Engineer: The target is the flagellar protein FlgN from Gemmatimonadetes. The site is a mostly helical surface with an adjoining loop, and the binder is a 65-residue minibinder.

Target sequence: MNIQIPVSAGELIDRITILRLKQARIRDRGKLANVTSELERLDEICERTIGPLEEAPLRVTARLRELEAVNRGIWDVEDKLRALERARDFGTRFIEAARQVYRLNDERHRLKRALSEDYGSAMLEEKSHASADTELDPA

Starting binder: MLEEGLRAFLDALLDHPSDDPGEVPYAKAVVEAMEPLVDAGDDPSEEEVERFLAALRRFLEYRRR

The predicted pose of the binder on its target:
Amino acid sequence: MNIQIPVSAGELIDRITILRLKQARIRDRGKLANVTSELERLDEICERTIGPLEEAPLRVTARLRELEAVNRGIWDVEDKLRALERARDFGTRFIEAARQVYRLNDERHRLKRALSEDYGSAMLEEKSHASADTELDPA
Amino acid sequence: MLEEGLRAFLDALLDHPSDDPGEVPYAKAVVEAMEPLVDAGDDPSEEEVERFLAALRRFLEYRRR
Repeated sequence: MNIQIPVSAGELIDRITILRLKQARIRDRGKLANVTSELERLDEICERTIGPLEEAPLRVTARLRELEAVNRGIWDVEDKLRALERARDFGTRFIEAARQVYRLNDERHRLKRALSEDYGSAMLEEKSHASADTELDPA
Repeated sequence: MLEEGLRAFLDALLDHPSDDPGEVPYAKAVVEAMEPLVDAGDDPSEEEVERFLAALRRFLEYRRR
């Protein structure tokens, strides 16, 4: 049983895009099974709270695609950093790759914020109703 | 010592994703402090090394909060 804690839509969607990326790239069957199981859980939460992402408005799906691309970029740049570190190459290529990581993370946070704002009223209203409906004795 | 700092920065970057956008300016400051060190090659000034280590310390300290 997983503990359920409210999160923003942007955080939920970001986690889903990261798990989708892992699912596409991980070859270890044990790790892949764990990723798949967690992705199924998050997809269920997503559908129950903000609706299926496949049916989201075009504004949301465009931001989703951008976030997917940013997370792919981060993955690729981090692989480059690992290769440069193994080669002990801490020169210009290392600096540029490190710069890309913080630039891509800045964009990732902007996209997460935008997605959370797209769903903010729906998430806040459900959280308030759930609290009011479940404000019973926790015993 | 300098290489240890670069690896510490790399380890922090690879311990990703950070969910705190407030971290970005600190990571940027580390990268900017690294540029003169690369330009200096094997002979960076004490000031250049100190600026890098100070930026790195602030970044790592921010991460622990």

Analyst: The site mixes hydrophobic residues, including Leu81, Phe90, Phe94, Ile95 and Tyr102, with charged ones such as Glu78, Glu85, Arg99 and Arg103. All structures and changes in binding here are computed, not measured.

Engineer: Each candidate is compared with the parent sequence, the best design so far. In the binder's first helix, Leu10 touches target Leu81, Glu85 and Phe94; in its second, Met34 touches target Phe94 and Ile95. Does L10W with M34L bring stronger predicted binding?

Analyst: No, predicted binding weakens sharply, and no reliable bound arrangement emerges. Tryptophan may be too bulky for the leucine's place, though either replacement could be responsible.

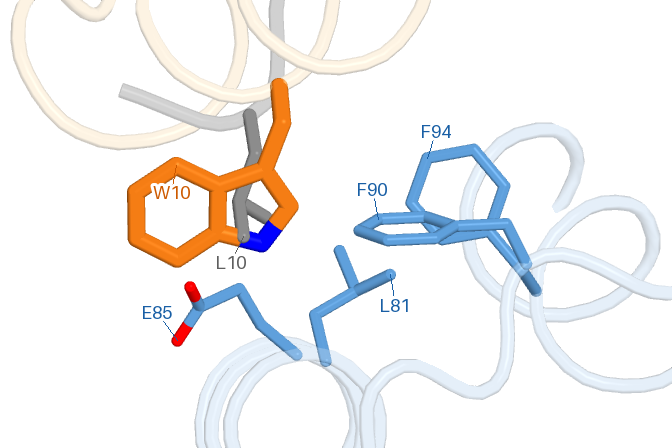
L10W near target Leu81, Glu85, Phe90 and Phe94, with the old side chain gray, the new one orange and target residues blue. Here and below, any dashes link polar atoms that lie close in one sampled model; the description keeps to bonds found in a majority of the models.

Engineer: M34Q comes with V38I, also in the second helix. Binder Met34 lies against target Phe94 and Ile95, and binder Val38 against target Gly91 and Ile95. True or false: this pair would boost predicted affinity.

Analyst: False; predicted affinity falls steeply, and the binder cannot be placed with confidence. A polar glutamine may suit this hydrophobic patch poorly, or the larger isoleucine may crowd it.

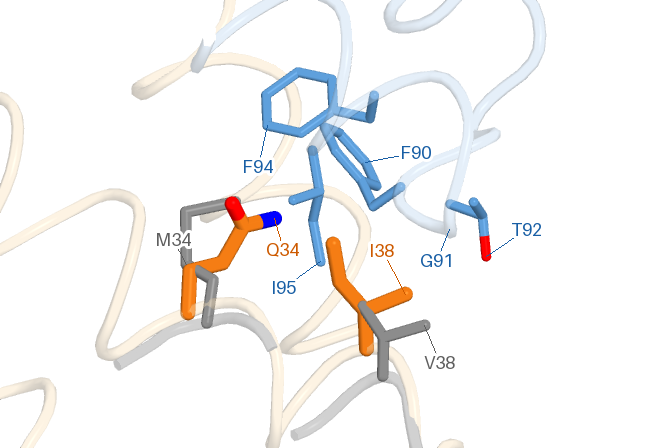
M34Q and V38I near target Phe90, Gly91, Phe94 and Ile95.

Engineer: Binder Leu14, in the first helix, touches target Glu78 and Arg82. Binder Lys28, in the second, rests on target Tyr102. What is the expected affinity change for L14E with K28Y?

Analyst: A large decrease, with no dependable model of the complex. One possible cause is repulsion between the new glutamate and target Glu78.

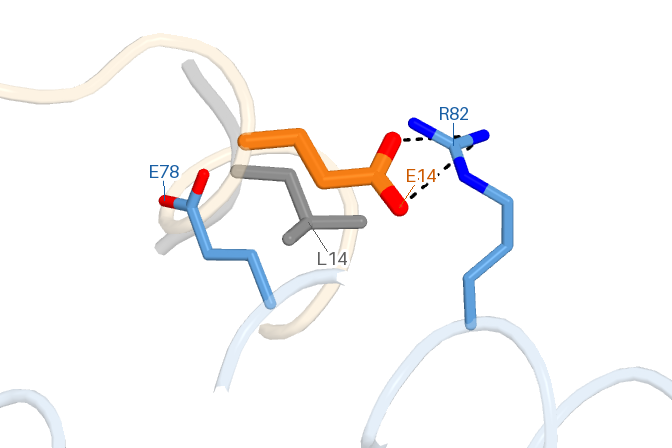
L14E near target Glu78 and Arg82.

Engineer: Asp20, in the binder's loop, grazes target His109, while binder Lys28 contacts target Tyr102. Classify D20H with K28W as affinity-enhancing, affinity-reducing or neutral.

Analyst: Affinity-enhancing in the prediction, so this becomes the parent sequence. Binder Trp28 lies against target Arg99 and Tyr102, while binder His20 has no lasting contact. Elsewhere, binder Phe9 and Leu13 reach target Phe94, and Leu13 also meets target Leu81. Binder Glu3 leaves target Phe90, and binder Ser18 loses its backbone hydrogen bond to target Arg108. The broad indole ring and added hydrophobic packing plausibly help, but neither replacement is tested alone.

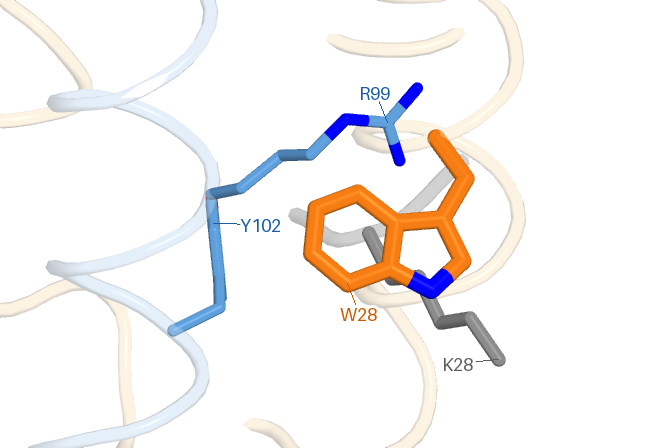
K28W near target Arg99 and Tyr102.

Engineer: The binder's loop residue Pro17 now touches target Val101 and Tyr102, and binder Val38 touches target Gly91. Does P17L with V38H strengthen predicted binding?

Analyst: No, modelled binding is much weaker, and the binder's placement is uncertain. Proline restricts the backbone, so losing it may loosen the loop; histidine may also fit badly against the target's glycine.

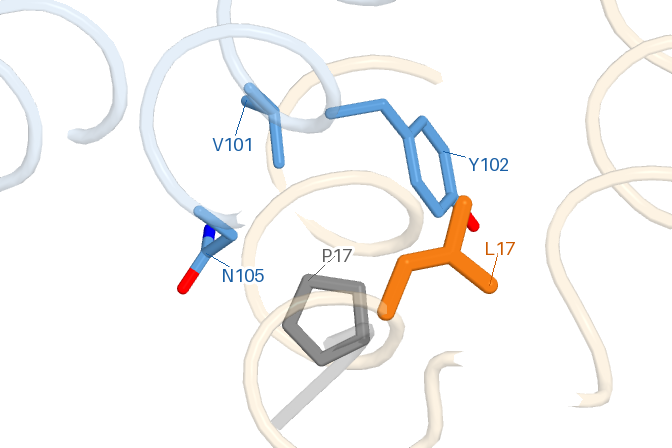
P17L near target Val101, Tyr102 and Asn105.

Engineer: Arg7, in the binder's first helix, forms a salt bridge with target Glu85 but sits near the like charge of target Arg88. True or false: R7W, with P17L again removing the proline beside target Val101 and Tyr102, would boost predicted affinity.

Analyst: False; computed affinity drops greatly, without a convincing complex. Tryptophan cannot keep the salt bridge, which may compound any cost of changing the loop.

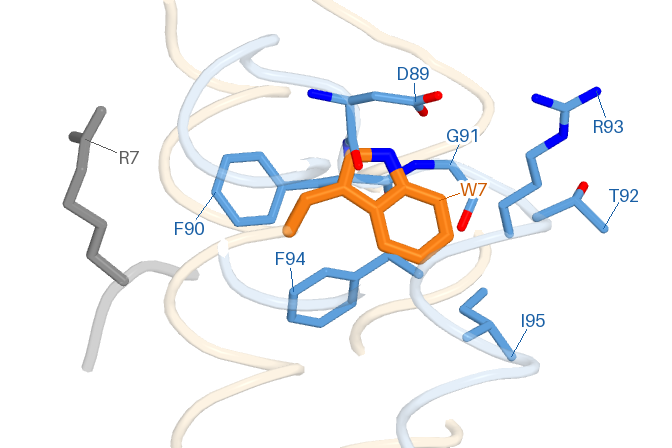
R7W near target Asp89, Phe90, Phe94 and Ile95.

Engineer: Binder Trp28 contacts target Arg99 and Tyr102, and binder Met34 contacts target Phe94 and Ile95. What is the expected affinity change for W28D with M34Y?

Analyst: An increase, and both replacements join His20 in the parent sequence. Binder Asp28 keeps contact with target Tyr102, hydrogen-bonds to it and forms a salt bridge with target Arg103. Binder Tyr34 lies against target Phe90 and Ile95 and hydrogen-bonds to the Phe90 backbone.

Other contacts rearrange: binder Glu3, Pro17 and Val24 pick up target Phe90, Arg108 and Asp106, respectively, while binder Leu13 leaves target Leu81 and Phe94, and binder Leu14 leaves target Arg82. Aspartate probably suits the nearby positive charge, and tyrosine offers the target's loop both a ring and a hydroxyl. Their separate contributions are unknown.

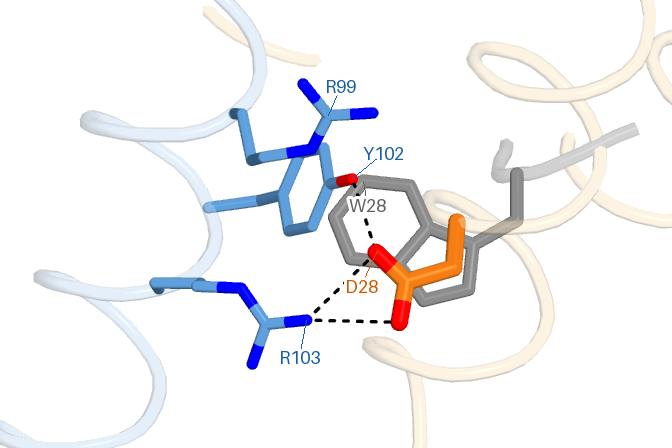
W28D near target Arg99, Tyr102 and Arg103.

Engineer: His16, in the binder's loop, has no persistent target contact, while Ala27 in its second helix touches target Tyr102. Classify the predicted effect of H16F with A27D: enhancing, reducing or neutral?

Analyst: Strongly affinity-reducing in the prediction, with no well-defined binding position. Aspartate may force extra bulk and a poorly solvated charge into a space suited to alanine.

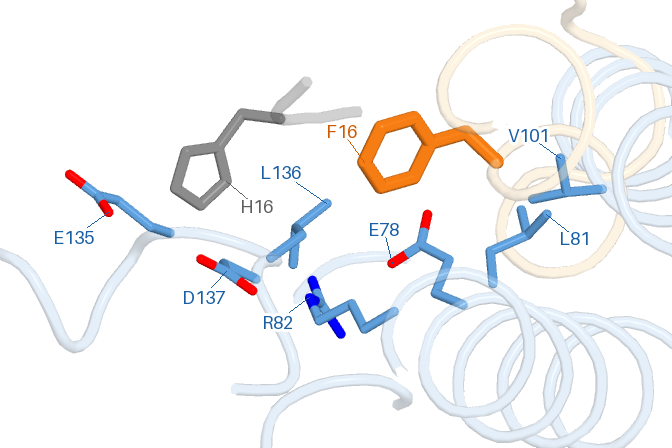
H16F near target Glu78, Leu81, Arg82 and Val101.

Engineer: In the binder's loop, Pro17 rests on target Arg108, and Asp19 touches and hydrogen-bonds to target His109. Does P17A with D19M give stronger predicted binding than the parent sequence?

Analyst: No, it is predicted to weaken greatly, and no new contacts can be trusted. Alanine may make the loop more flexible, and methionine lacks aspartate's hydrogen-bonding carboxylate.

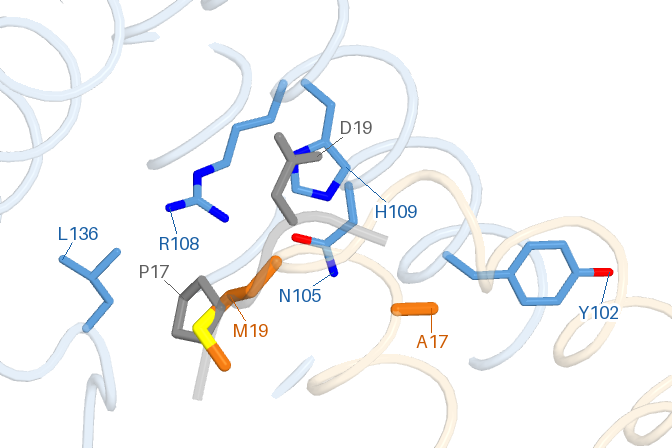
P17A and D19M near target Tyr102, Asn105, Arg108 and His109.

Engineer: H16R changes the binder histidine that lacks a steady partner, and P17W changes the proline against target Arg108. True or false: together they would raise predicted affinity.

Analyst: False; predicted affinity goes far down. The binder shifts, its Arg16 making a salt bridge with target Glu78 and a backbone hydrogen bond to target Arg108, and its Trp17 meeting target Ile18. Meanwhile, binder Leu10, Leu14 and Glu35 lose their packing against target Phe94, Leu81 and Ile95, respectively. The new loop contacts apparently cannot repay those losses along the helices.

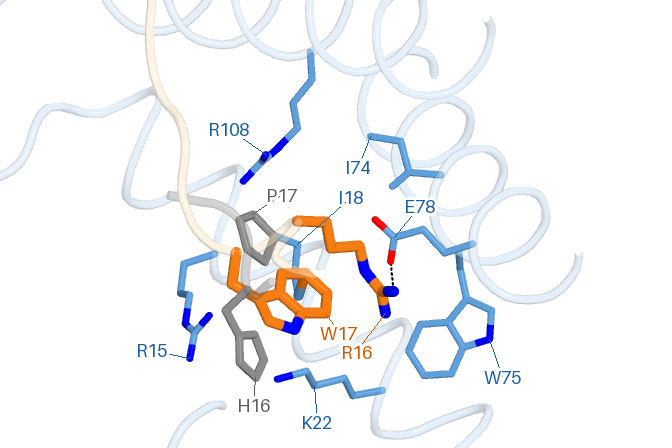
H16R and P17W near target Ile18, Trp75, Glu78 and Arg108.

Engineer: Binder Asp19 hydrogen-bonds to target His109, and Val24, in the binder's second helix, touches target Tyr102 and Asp106. What is the expected affinity change for D19Q with V24T?

Analyst: A large decrease, leaving the bound geometry unresolved. Threonine resembles valine in shape but puts a hydroxyl where a methyl was, which may weaken packing. Losing the loop's aspartate could also matter.

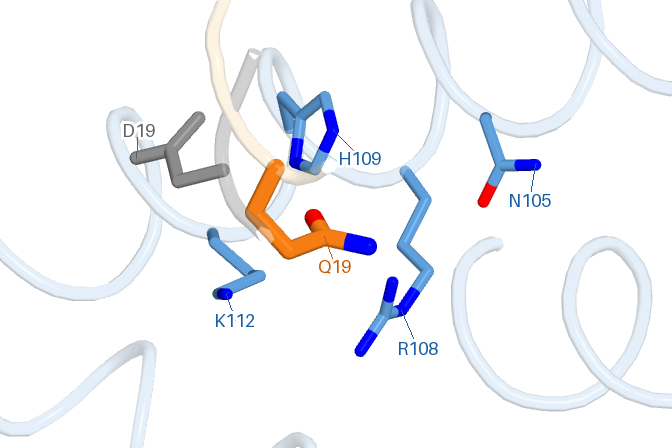
D19Q near target Asn105, Arg108, His109 and Lys112.

Engineer: Binder Arg7 pairs with target Glu85 and lies against target Phe90, while Pro21 in the binder's loop only brushes target Arg113. How would you classify R7W with P21N?

Analyst: As markedly affinity-reducing, by prediction, with no credible docked structure. Both candidates carrying R7W fare badly, consistent with a useful salt bridge, but both also remove a loop proline.

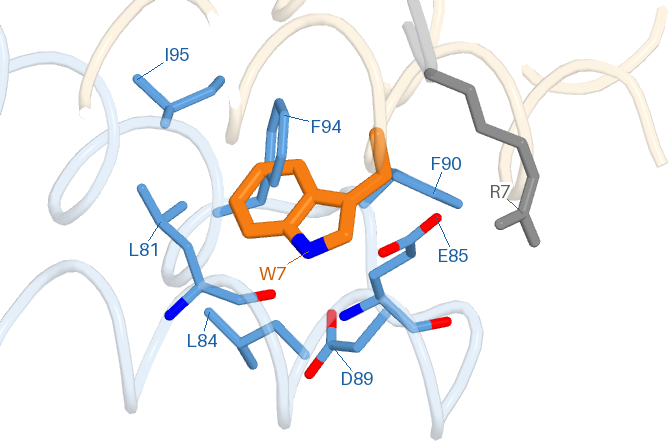
R7W near target Leu81, Glu85, Phe90 and Phe94.

Engineer: Leu6, in the binder's first helix, touches target Phe90. Binder Tyr34 bonds to that residue's backbone and contacts both it and target Ile95. Does L6Q with Y34I strengthen predicted binding?

Analyst: No, computed binding is far weaker, and the binder finds no clear position. Both replacements probably erode the packing around target Phe90, and isoleucine has no hydroxyl for the hydrogen bond.

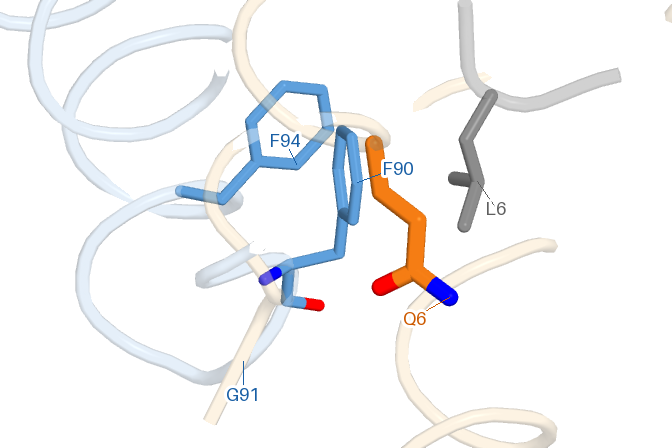
L6Q near target Phe90, Gly91 and Phe94.

Engineer: Glu3, in the binder's first helix, forms a salt bridge with target Arg88 and, like binder Leu6, touches target Phe90. True or false: E3N with L6I would boost predicted affinity.

Analyst: False; modelled affinity falls a long way, and the interface is uncertain. Asparagine gives up the charge pairing, while isoleucine branches closer to the backbone than leucine and may fit the ring less well.

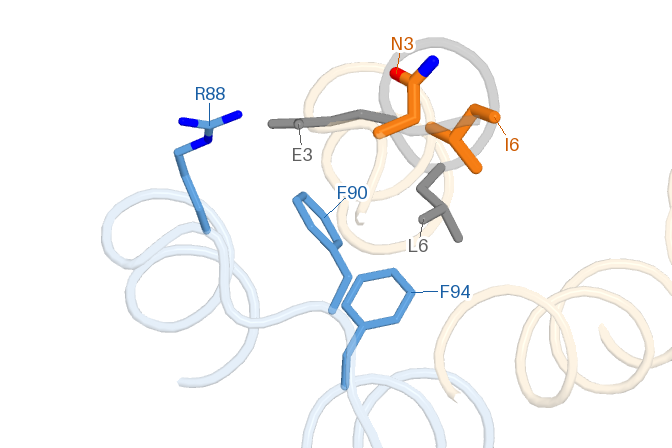
E3N and L6I near target Arg88, Phe90 and Phe94.

Engineer: Phe9, in the binder's first helix, contacts target Phe94, and binder Tyr34 engages target Phe90 and Ile95. What affinity change is expected for F9I with Y34F?

Analyst: A steep decrease, with no reliable complex to inspect. Y34F keeps the ring but removes the hydrogen-bonding hydroxyl, and F9I removes an aromatic partner for target Phe94. Either loss might explain it.

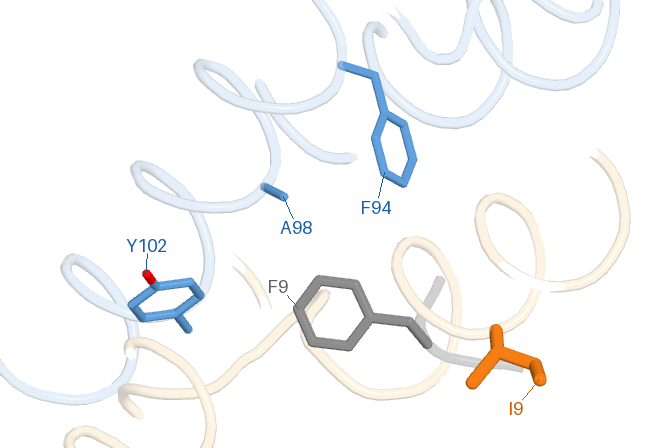
F9I near target Phe94, Ala98 and Tyr102.

Engineer: Binder Leu10 sits against target Leu81, Glu85 and Phe94, and binder Val24 against target Tyr102 and Asp106. Classify L10D with V24T.

Analyst: Predicted to be severely affinity-reducing, with no settled binding arrangement. Aspartate would put a negative charge beside hydrophobic residues and target Glu85, a likely mismatch. V24T may contribute too.

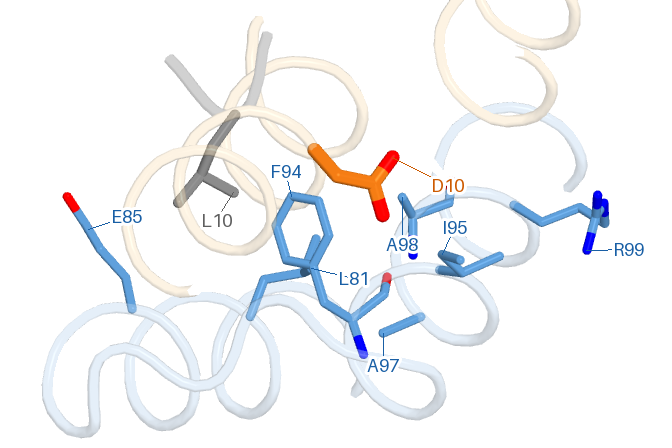
L10D near target Leu81, Glu85 and Phe94.

Engineer: Binder His20 makes only glancing contact with target His109, while binder Tyr34 rests on target Phe90 and Ile95. Does H20D with Y34I bring stronger predicted binding?

Analyst: No, predicted binding weakens greatly. The binder shifts, and neither new residue holds a target contact. Binder Phe9 loses target Phe94, and binder Leu14 loses target Leu81. Since position 20 makes little contact with either side chain, losing the tyrosine is the likelier cause.

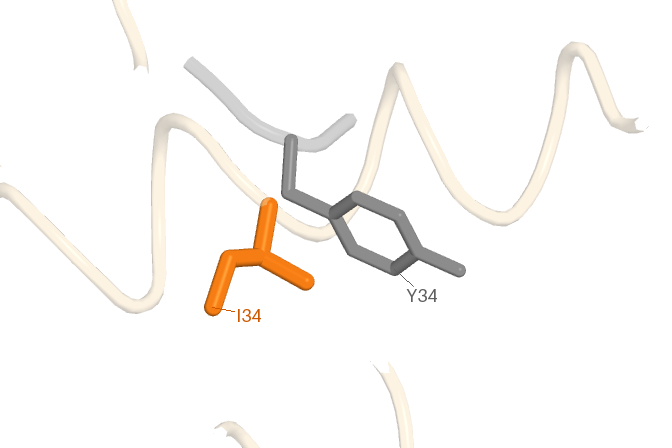
Close-up of Y34I on the binder.

Engineer: Which design comes out best overall?

Analyst: The one carrying D20H, K28D and M34Y relative to the start. It is predicted to bind far better than the starting binder, with a confidently modelled interface.

Its sequence is: MLEEGLRAFLDALLDHPSDHPGEVPYADAVVEAYEPLVDAGDDPSEEEVERFLAALRRFLEYRRR

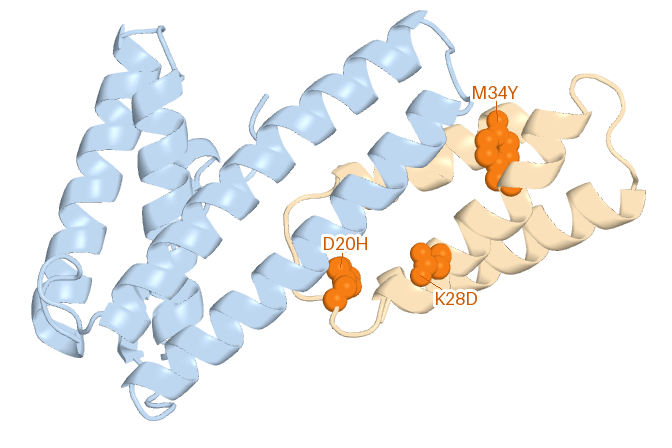
The whole final complex, with the target pale blue, the binder pale orange and side chains that differ from the start as orange spheres.

Engineer: What does this target want from a binder?

Analyst: The predictions favor a hydrophobic face on the binder's first helix, with Leu6, Phe9, Leu10 and Leu14 covering target Phe90, Phe94 and Leu81. Binder Leu13, Val24, Ala27 and Val31 gather around target Tyr102. At binder position 34 they favor tyrosine, which both packs and hydrogen-bonds to the target's loop, and at 28 an aspartate that reaches target Tyr102 and Arg103. Binder Glu3, Arg7 and Glu35 supply opposite charges for target Arg88, Glu85 and Arg99, respectively.

Because the replacements come in pairs, single-position preferences remain inferences. With that limit, the predictions favor keeping binder Pro17 and Asp19 beside target Arg108 and His109, and avoiding polar or oversized residues on the hydrophobic face, broken salt bridges and the loss of binder Tyr34.